Designing a minibinder against a BolA family transcriptional regulator

The target is a BolA family transcriptional regulator from Pseudomonadota.

Target sequence: MNPEQITQLIQSAIPDADVSVSSDDNVHFTATVISSSFENLSLIDRHKMIYASLGDNMKQEIHALSIDARTPDS

Starting binder sequence: RRFRALVLAIRKADGETRTATVEAEVDESGKSLRLKIVDEDDPSFPIMEFKLDSPLDRHDLLEAIQFFAEVRFGGDDDYRIQIIEFEELD

Co-folded model of the target and the binder:
Amino acid sequence: MNPEQITQLIQSAIPDADVSVSSDDNVHFTATVISSSFENLSLIDRHKMIYASLGDNMKQEIHALSIDARTPDS
Amino acid sequence: RRFRALVLAIRKADGETRTATVEAEVDESGKSLRLKIVDEDDPSFPIMEFKLDSPLDRHDLLEAIQFFAEVRFGGDDDYRIQIIEFEELD
């Protein structure tokens, strides 16, 4: 699993999102997801939406995933 | 701040029960929540980290733990998740 694959999974599930994923080792990942769809969601519900987009991939090839789920700034 | 939760997973089909211990840590700055299964020797289940933009209350923390356990036990079988113990560690 690489950052581009994770980006595509999230982007497909949240079409309006601005998604940036990085990893130095393809097993520990950092993702920033910015979407107006988060504006009426709690922090936990934002993360639920993002993790739902990953499905079973979350369990198999990822050792850690750090997610920063934001609304559009300003 | 560090927290430990004992989670009971009950398979809906027959009531078979499994347990897991979840450790939750909010970093010193209060800007991240990290969740892991304690005693995880196998990298098959990842650490989840949530970047925080505001303090979490107890309900938010329990909801995050509940969700993490639902992901851990989700898949081929359908499990109901109960947090049966929750404590802050020193």

All structures here are computer models, and every effect on binding is predicted from them rather than measured.

We begin with F to M at position 50 of the binder, and predicted binding is improved. The phenylalanine, on the binder's fourth strand, lies against target helix residues I44 and H47. Methionine keeps only H47, while binder F67 now reaches H47 too. Perhaps the flexible side chain lets the helix settle more comfortably, though the contacts alone do not explain the gain. This design becomes the current lead.

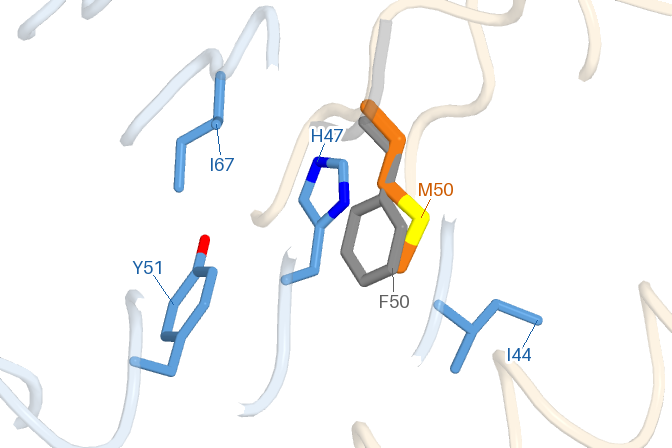
F to M at position 50, with the old side chain gray, the new one orange, and target I44, H47, Y51 and I67 blue. Throughout, dashed lines are the polar contacts of just the one model drawn; a bond that most other predictions lack is treated as absent in the text.

Next comes E to I at position 63, on the binder's first helix, and predicted binding is unchanged. The glutamate touches target I44 and forms a salt bridge with K48, but also sits near the negative D45. Isoleucine keeps just the I44 contact. Losing an attraction and a repulsion together may cancel out, and the edit is not kept.

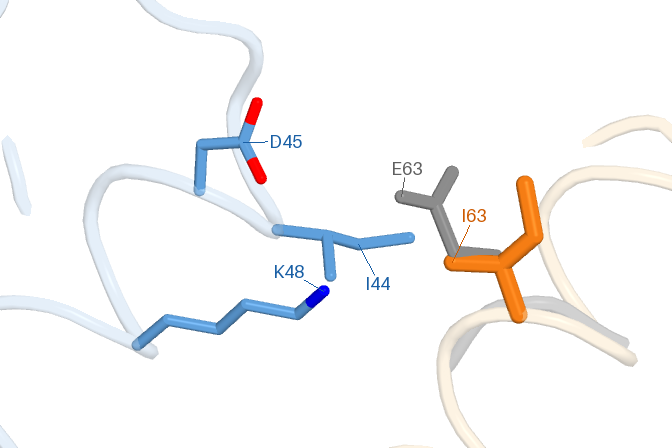
E to I at position 63, beside target I44, D45 and K48.

The third trial combines L to R at position 8, V to S at position 38 and F to P at position 45, and ranks about level with the current lead. The first two are strand positions with no lasting hold on the target. In the loop, binder F45 rests against target K59, whereas proline makes a backbone hydrogen bond to target H63. Neighboring binder P46 loses several contacts, so this looks like a trade, and we keep none of it.

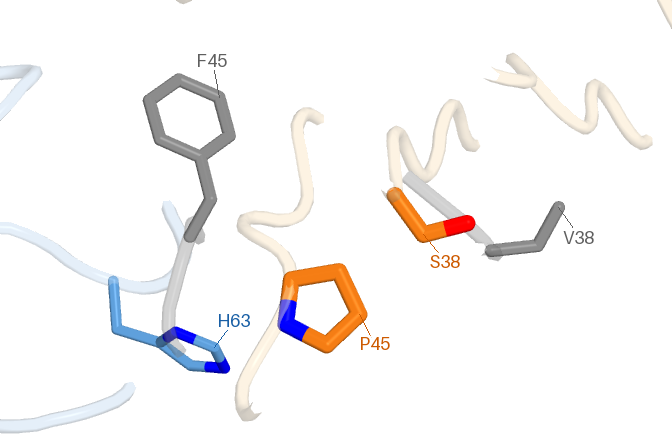
F to P at position 45 and V to S at position 38, with target H63 and the old binder superimposed on the new pose.

Now we change M to T at position 48, E to A at position 49 and K to Y at position 51, and the modelled interface deteriorates sharply. All three lie on the fourth strand, which pairs with a target strand, and the backbone hydrogen bonds to target L65 and I67 survive. Binder A49 loses the hydrogen bond to target S66, a residue the new tyrosine now touches. Binder T48 replaces nonpolar contact with target Y51 by hydrogen bonds to that tyrosine and the L65 backbone. These may be poor compensation for lost hydrophobic bulk, but we cannot assign the blame. The set is discarded.

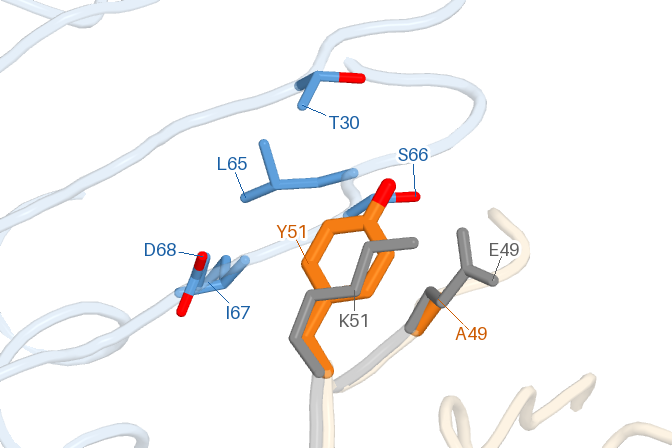
K to Y at position 51 and E to A at position 49, with target T30 and L65 through D68.

With G to Y at position 75, predicted binding stays about the same. This loop glycine only grazes target K59. The tyrosine lies properly against it, but binder G74 loses its backbone hydrogen bond to that lysine. One contact seems to pay for the other, so glycine stays.

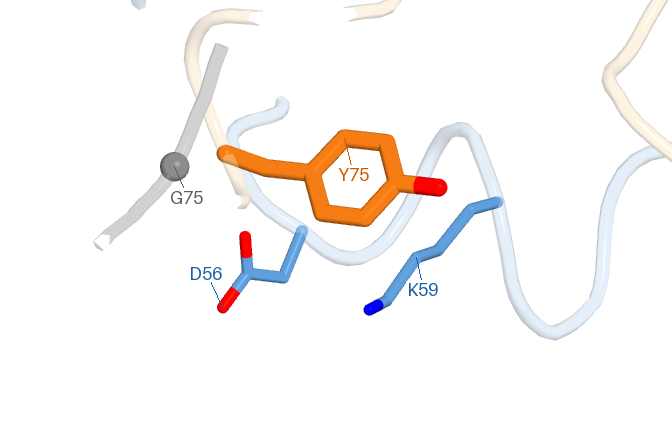
G to Y at position 75, near target D56 and K59.

Changing F to K at position 67 is predicted to destabilize the complex. From the binder's helix, the phenylalanine covers target H47, K48 and Y51. Lysine touches target I44 and K48 and makes a salt bridge with D45, but leaves H47 and Y51. Binder E63 also loses its salt bridge. The likely lesson is that a new charge pair cannot replace a broad ring on this aromatic patch. We keep F67.

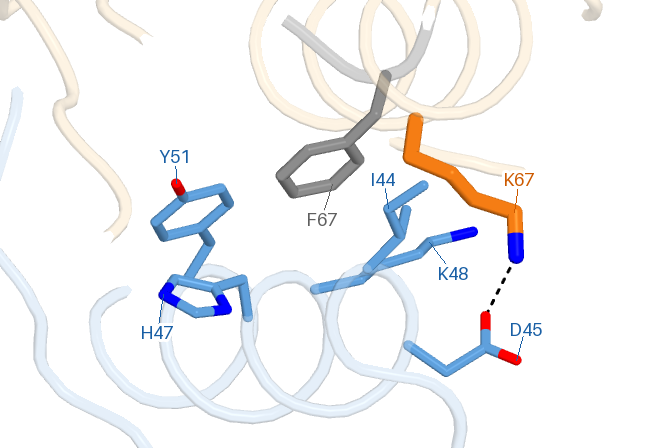
F to K at position 67, among target I44, D45, H47, K48 and Y51.

For E to L at position 49, the ranking hardly moves. Leucine gives up the hydrogen bond to target S66 but still lies against it, and the backbone still pairs with target L65 and I67. The side-chain bond therefore appears dispensable. The current lead stands.

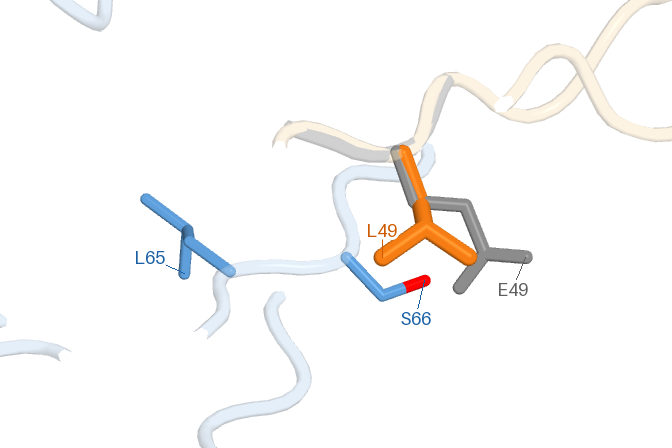
E to L at position 49, next to target L65 and S66.

We then try I to V at position 47, E to V at position 49 and G to Y at position 74, and predicted binding is again unchanged. Both valines, well suited to a strand, preserve the backbone pairing, and binder V47 still touches target A64. The bond to target S66 goes, while binder Y74 retains the backbone bond to target K59. Main-chain bonds can outlast a change of side chain, which may explain the tolerance. Nothing is carried forward.

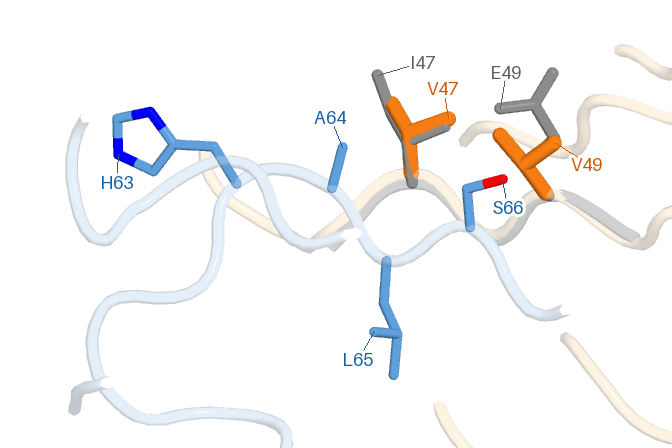
E to V at position 49 and I to V at position 47, along target H63 through S66.

The edit E to Q at position 63 has no appreciable effect on the modelled interface's ranking. Neutral glutamine loses both the attraction to target K48 and the repulsion from D45, and only brushes I44. Even close contact with I44 seems optional from here. Glutamate remains.

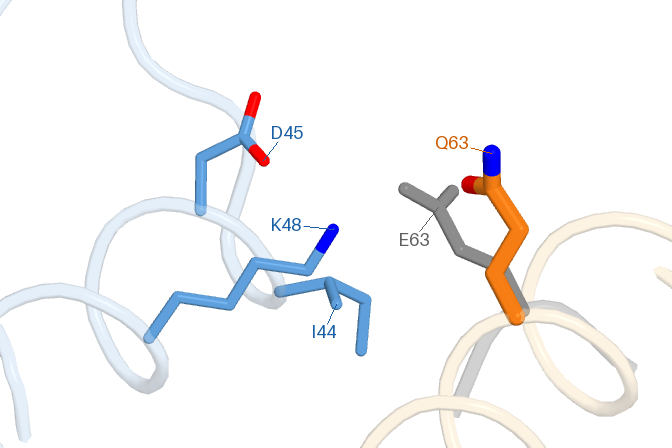
E to Q at position 63, with target I44, D45 and K48.

Reversing the charge, E to R at position 63, is computed to be neutral. Arginine touches target I44, hydrogen bonds to S42 and pairs with D45, but now sits near the positive K48. With opposite charges side by side on the target, either sign probably gains one partner and clashes with the other. We leave the current lead alone.

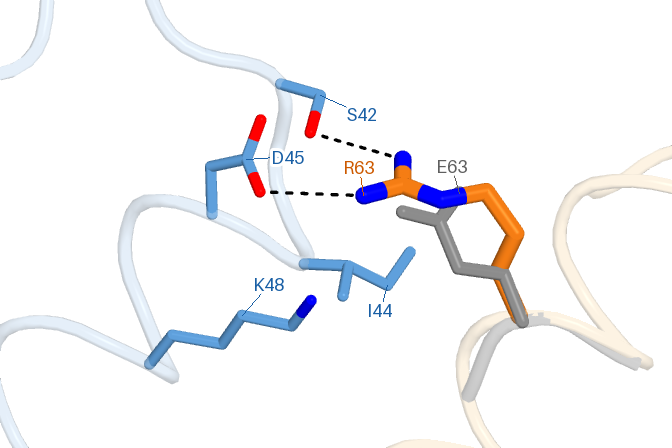
E to R at position 63, with target S42, I44, D45 and K48.

Together, I to F at position 47, M to E at position 48 and K to R at position 51 reduce predicted binding. Binder F47 keeps the isoleucine's contacts. Binder E48 still touches target Y51 and adds a hydrogen bond, but puts a charge where a nonpolar side chain was. Binder R51 keeps its backbone pairing, loses side-chain contact with target I67 and approaches the positive target R70. Either change could be costly, although this is the second setback involving a polar residue at position 48. These edits are dropped.

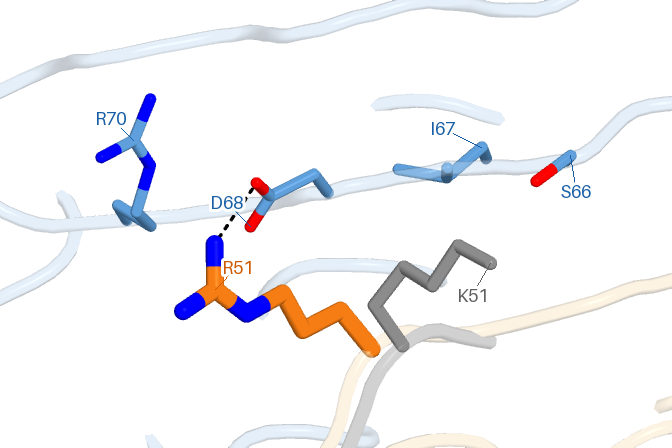
K to R at position 51, with target S66, I67, D68 and R70.

A single loop edit, S to M at position 44, ranks alongside the current lead. The serine makes no persistent contact, and methionine merely skims target H63. The position seems too peripheral for added length to help, so serine stays.

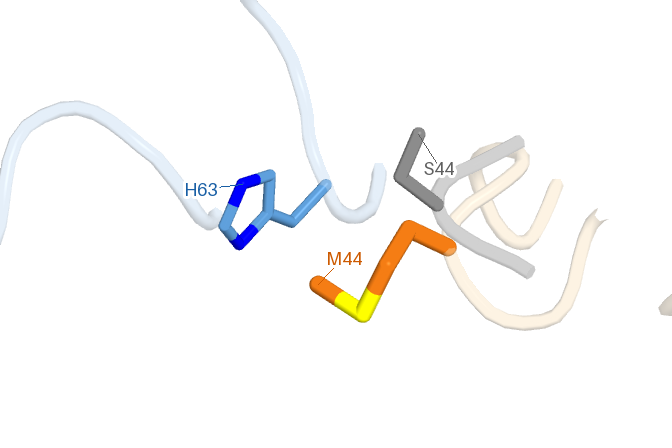
S to M at position 44, near target H63.

Next we make L to V at position 35, M to L at position 48 and D to E at position 77, and the modelled interface improves greatly. Binder positions 35, in a strand, and 77, in a loop, have no regular target contact before or after. At position 48, methionine touches target Y51, while leucine reaches both Y51 and M58. Binder M50, F67 and F68 also gain contacts with target L43, I44 and Y51, respectively, as binder F45 and P46 lose some. Leucine plausibly seats the hydrophobic face better, but it is not tested alone. All three edits enter the new current lead.

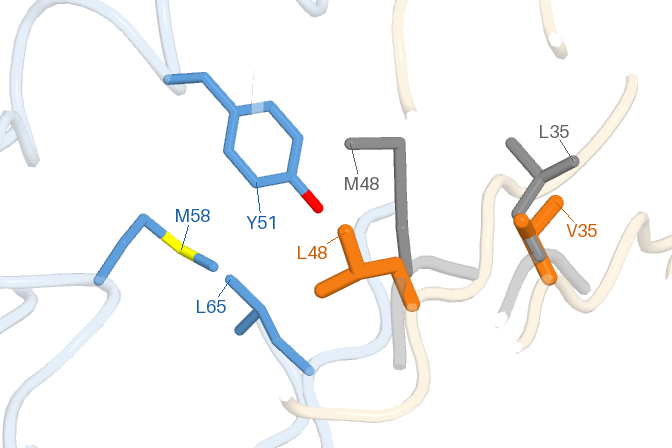
M to L at position 48 and L to V at position 35, with target Y51, M58 and L65.

On its own, K to R at position 51 leaves predicted binding unchanged. Arginine retains the backbone pairing with target I67 and the contact with D68, losing only side-chain contact with I67. That points toward the other edits in the earlier trio, though the background now differs. Lysine is retained.

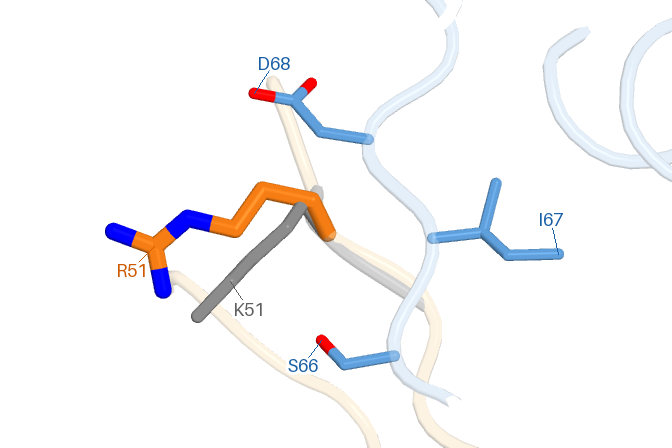
K to R at position 51, beside target S66, I67 and D68.

The combination of I to Q at position 47, L to I at position 56 and V to A at position 71 is computed to be strongly unfavorable. Binder Q47 keeps the backbone bonds to target H63 and L65, and binder I56, in a loop, gains only a glancing touch on target L43. On the binder's helix, V71 sits against target Y51 and M58, and alanine loses both, just grazing K59. Binder M50 also leaves target L43 and I44. Thinner hydrophobic packing is a reasonable suspect, and we set these edits aside.

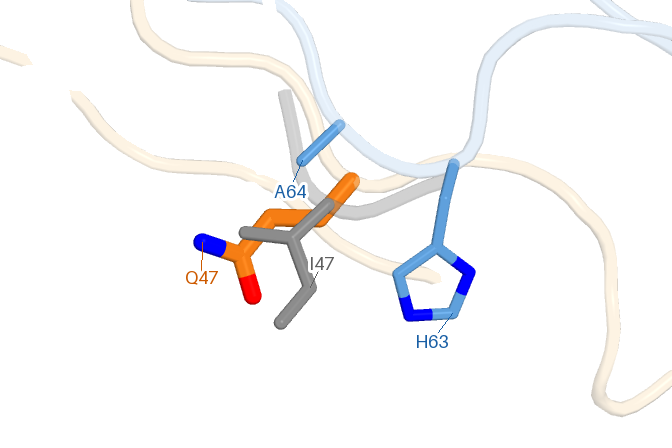
I to Q at position 47, with target H63 and A64.

A design with T to V at position 21, D to E at position 53 and V to A at position 71 ranks far worse. Binder position 21, on the second strand, makes no sustained contact either way, and loop position 53 keeps its salt bridge with target R46. Binder A71 again lets go of target Y51 and M58. Two large losses sharing this edit suggest the valine matters, without isolating it. The current lead is kept.

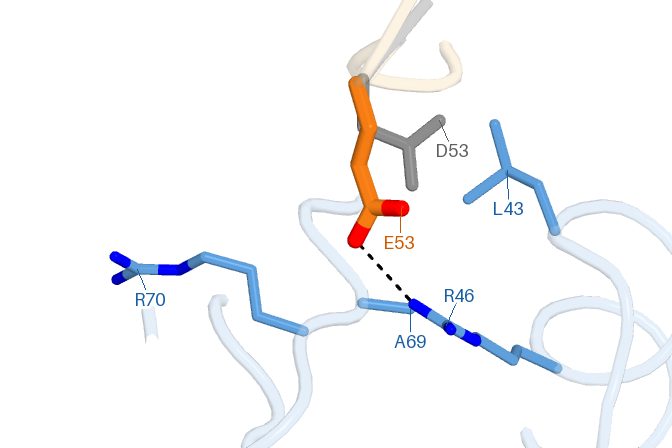
D to E at position 53, with target L43, R46, A69 and R70.

With P to Y at position 46, K to W at position 51 and D to R at position 76, predicted binding is reduced. The loop proline touches target I62 and H63, while tyrosine exchanges I62 for M58 and hydrogen bonds to the M58 and K59 backbone. Binder W51 keeps the lysine's contacts and adds a bond to target S66, and binder R76 comes just within reach of target K48. New salt bridges appear elsewhere, yet binder L48 loses target M58 and binder F67 loses target I44. The polar gains may not repay that loosened packing. The edits are not adopted.

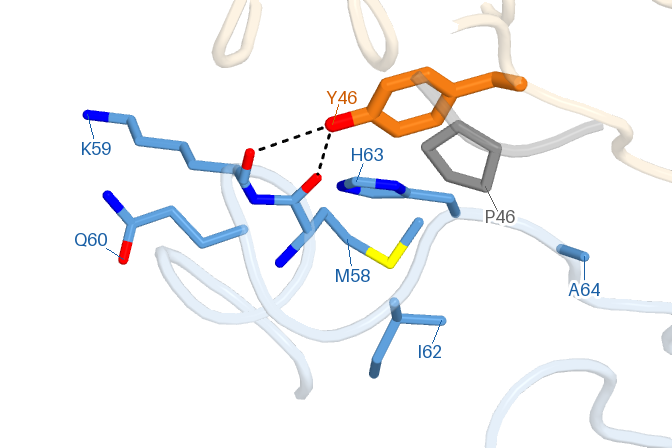
P to Y at position 46, with target M58, K59, Q60, I62, H63 and A64.

The best design overall comes from trial 13, carrying V35, L48, M50 and E77. It ranks far better than the start, and its interface is predicted with confidence.

Final binder sequence: RRFRALVLAIRKADGETRTATVEAEVDESGKSLRVKIVDEDDPSFPILEMKLDSPLDRHDLLEAIQFFAEVRFGGDEDYRIQIIEFEELD

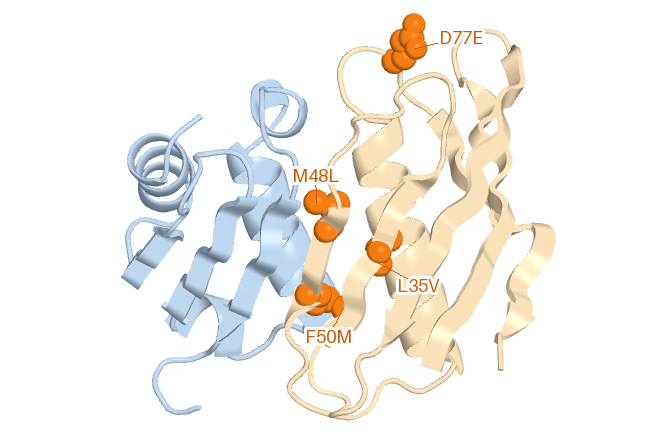
The final complex, with the target pale blue, the binder pale orange and side chains that differ from the start as orange spheres.

So what does this target want? The predictions favor a binder strand whose positions 47, 49 and 51 pair by backbone with target H63, L65 and I67, with some freedom in those side chains. They favor hydrophobic residues against the target's helices: leucine at binder position 48 and valine at 71 on target Y51 and M58, methionine at 50 on target L43, I44 and H47, and phenylalanine at 67 and 68 around target Y51. Of these, only positions 50 and 67 are tested singly. Binder P46, D53 and G74 hold the edges, while position 63 accepts either charge or none. The predictions argue against a polar residue at binder position 48, lysine at 67, shrinking 71 to alanine, and giving up hydrophobic contact to gain hydrogen bonds or salt bridges.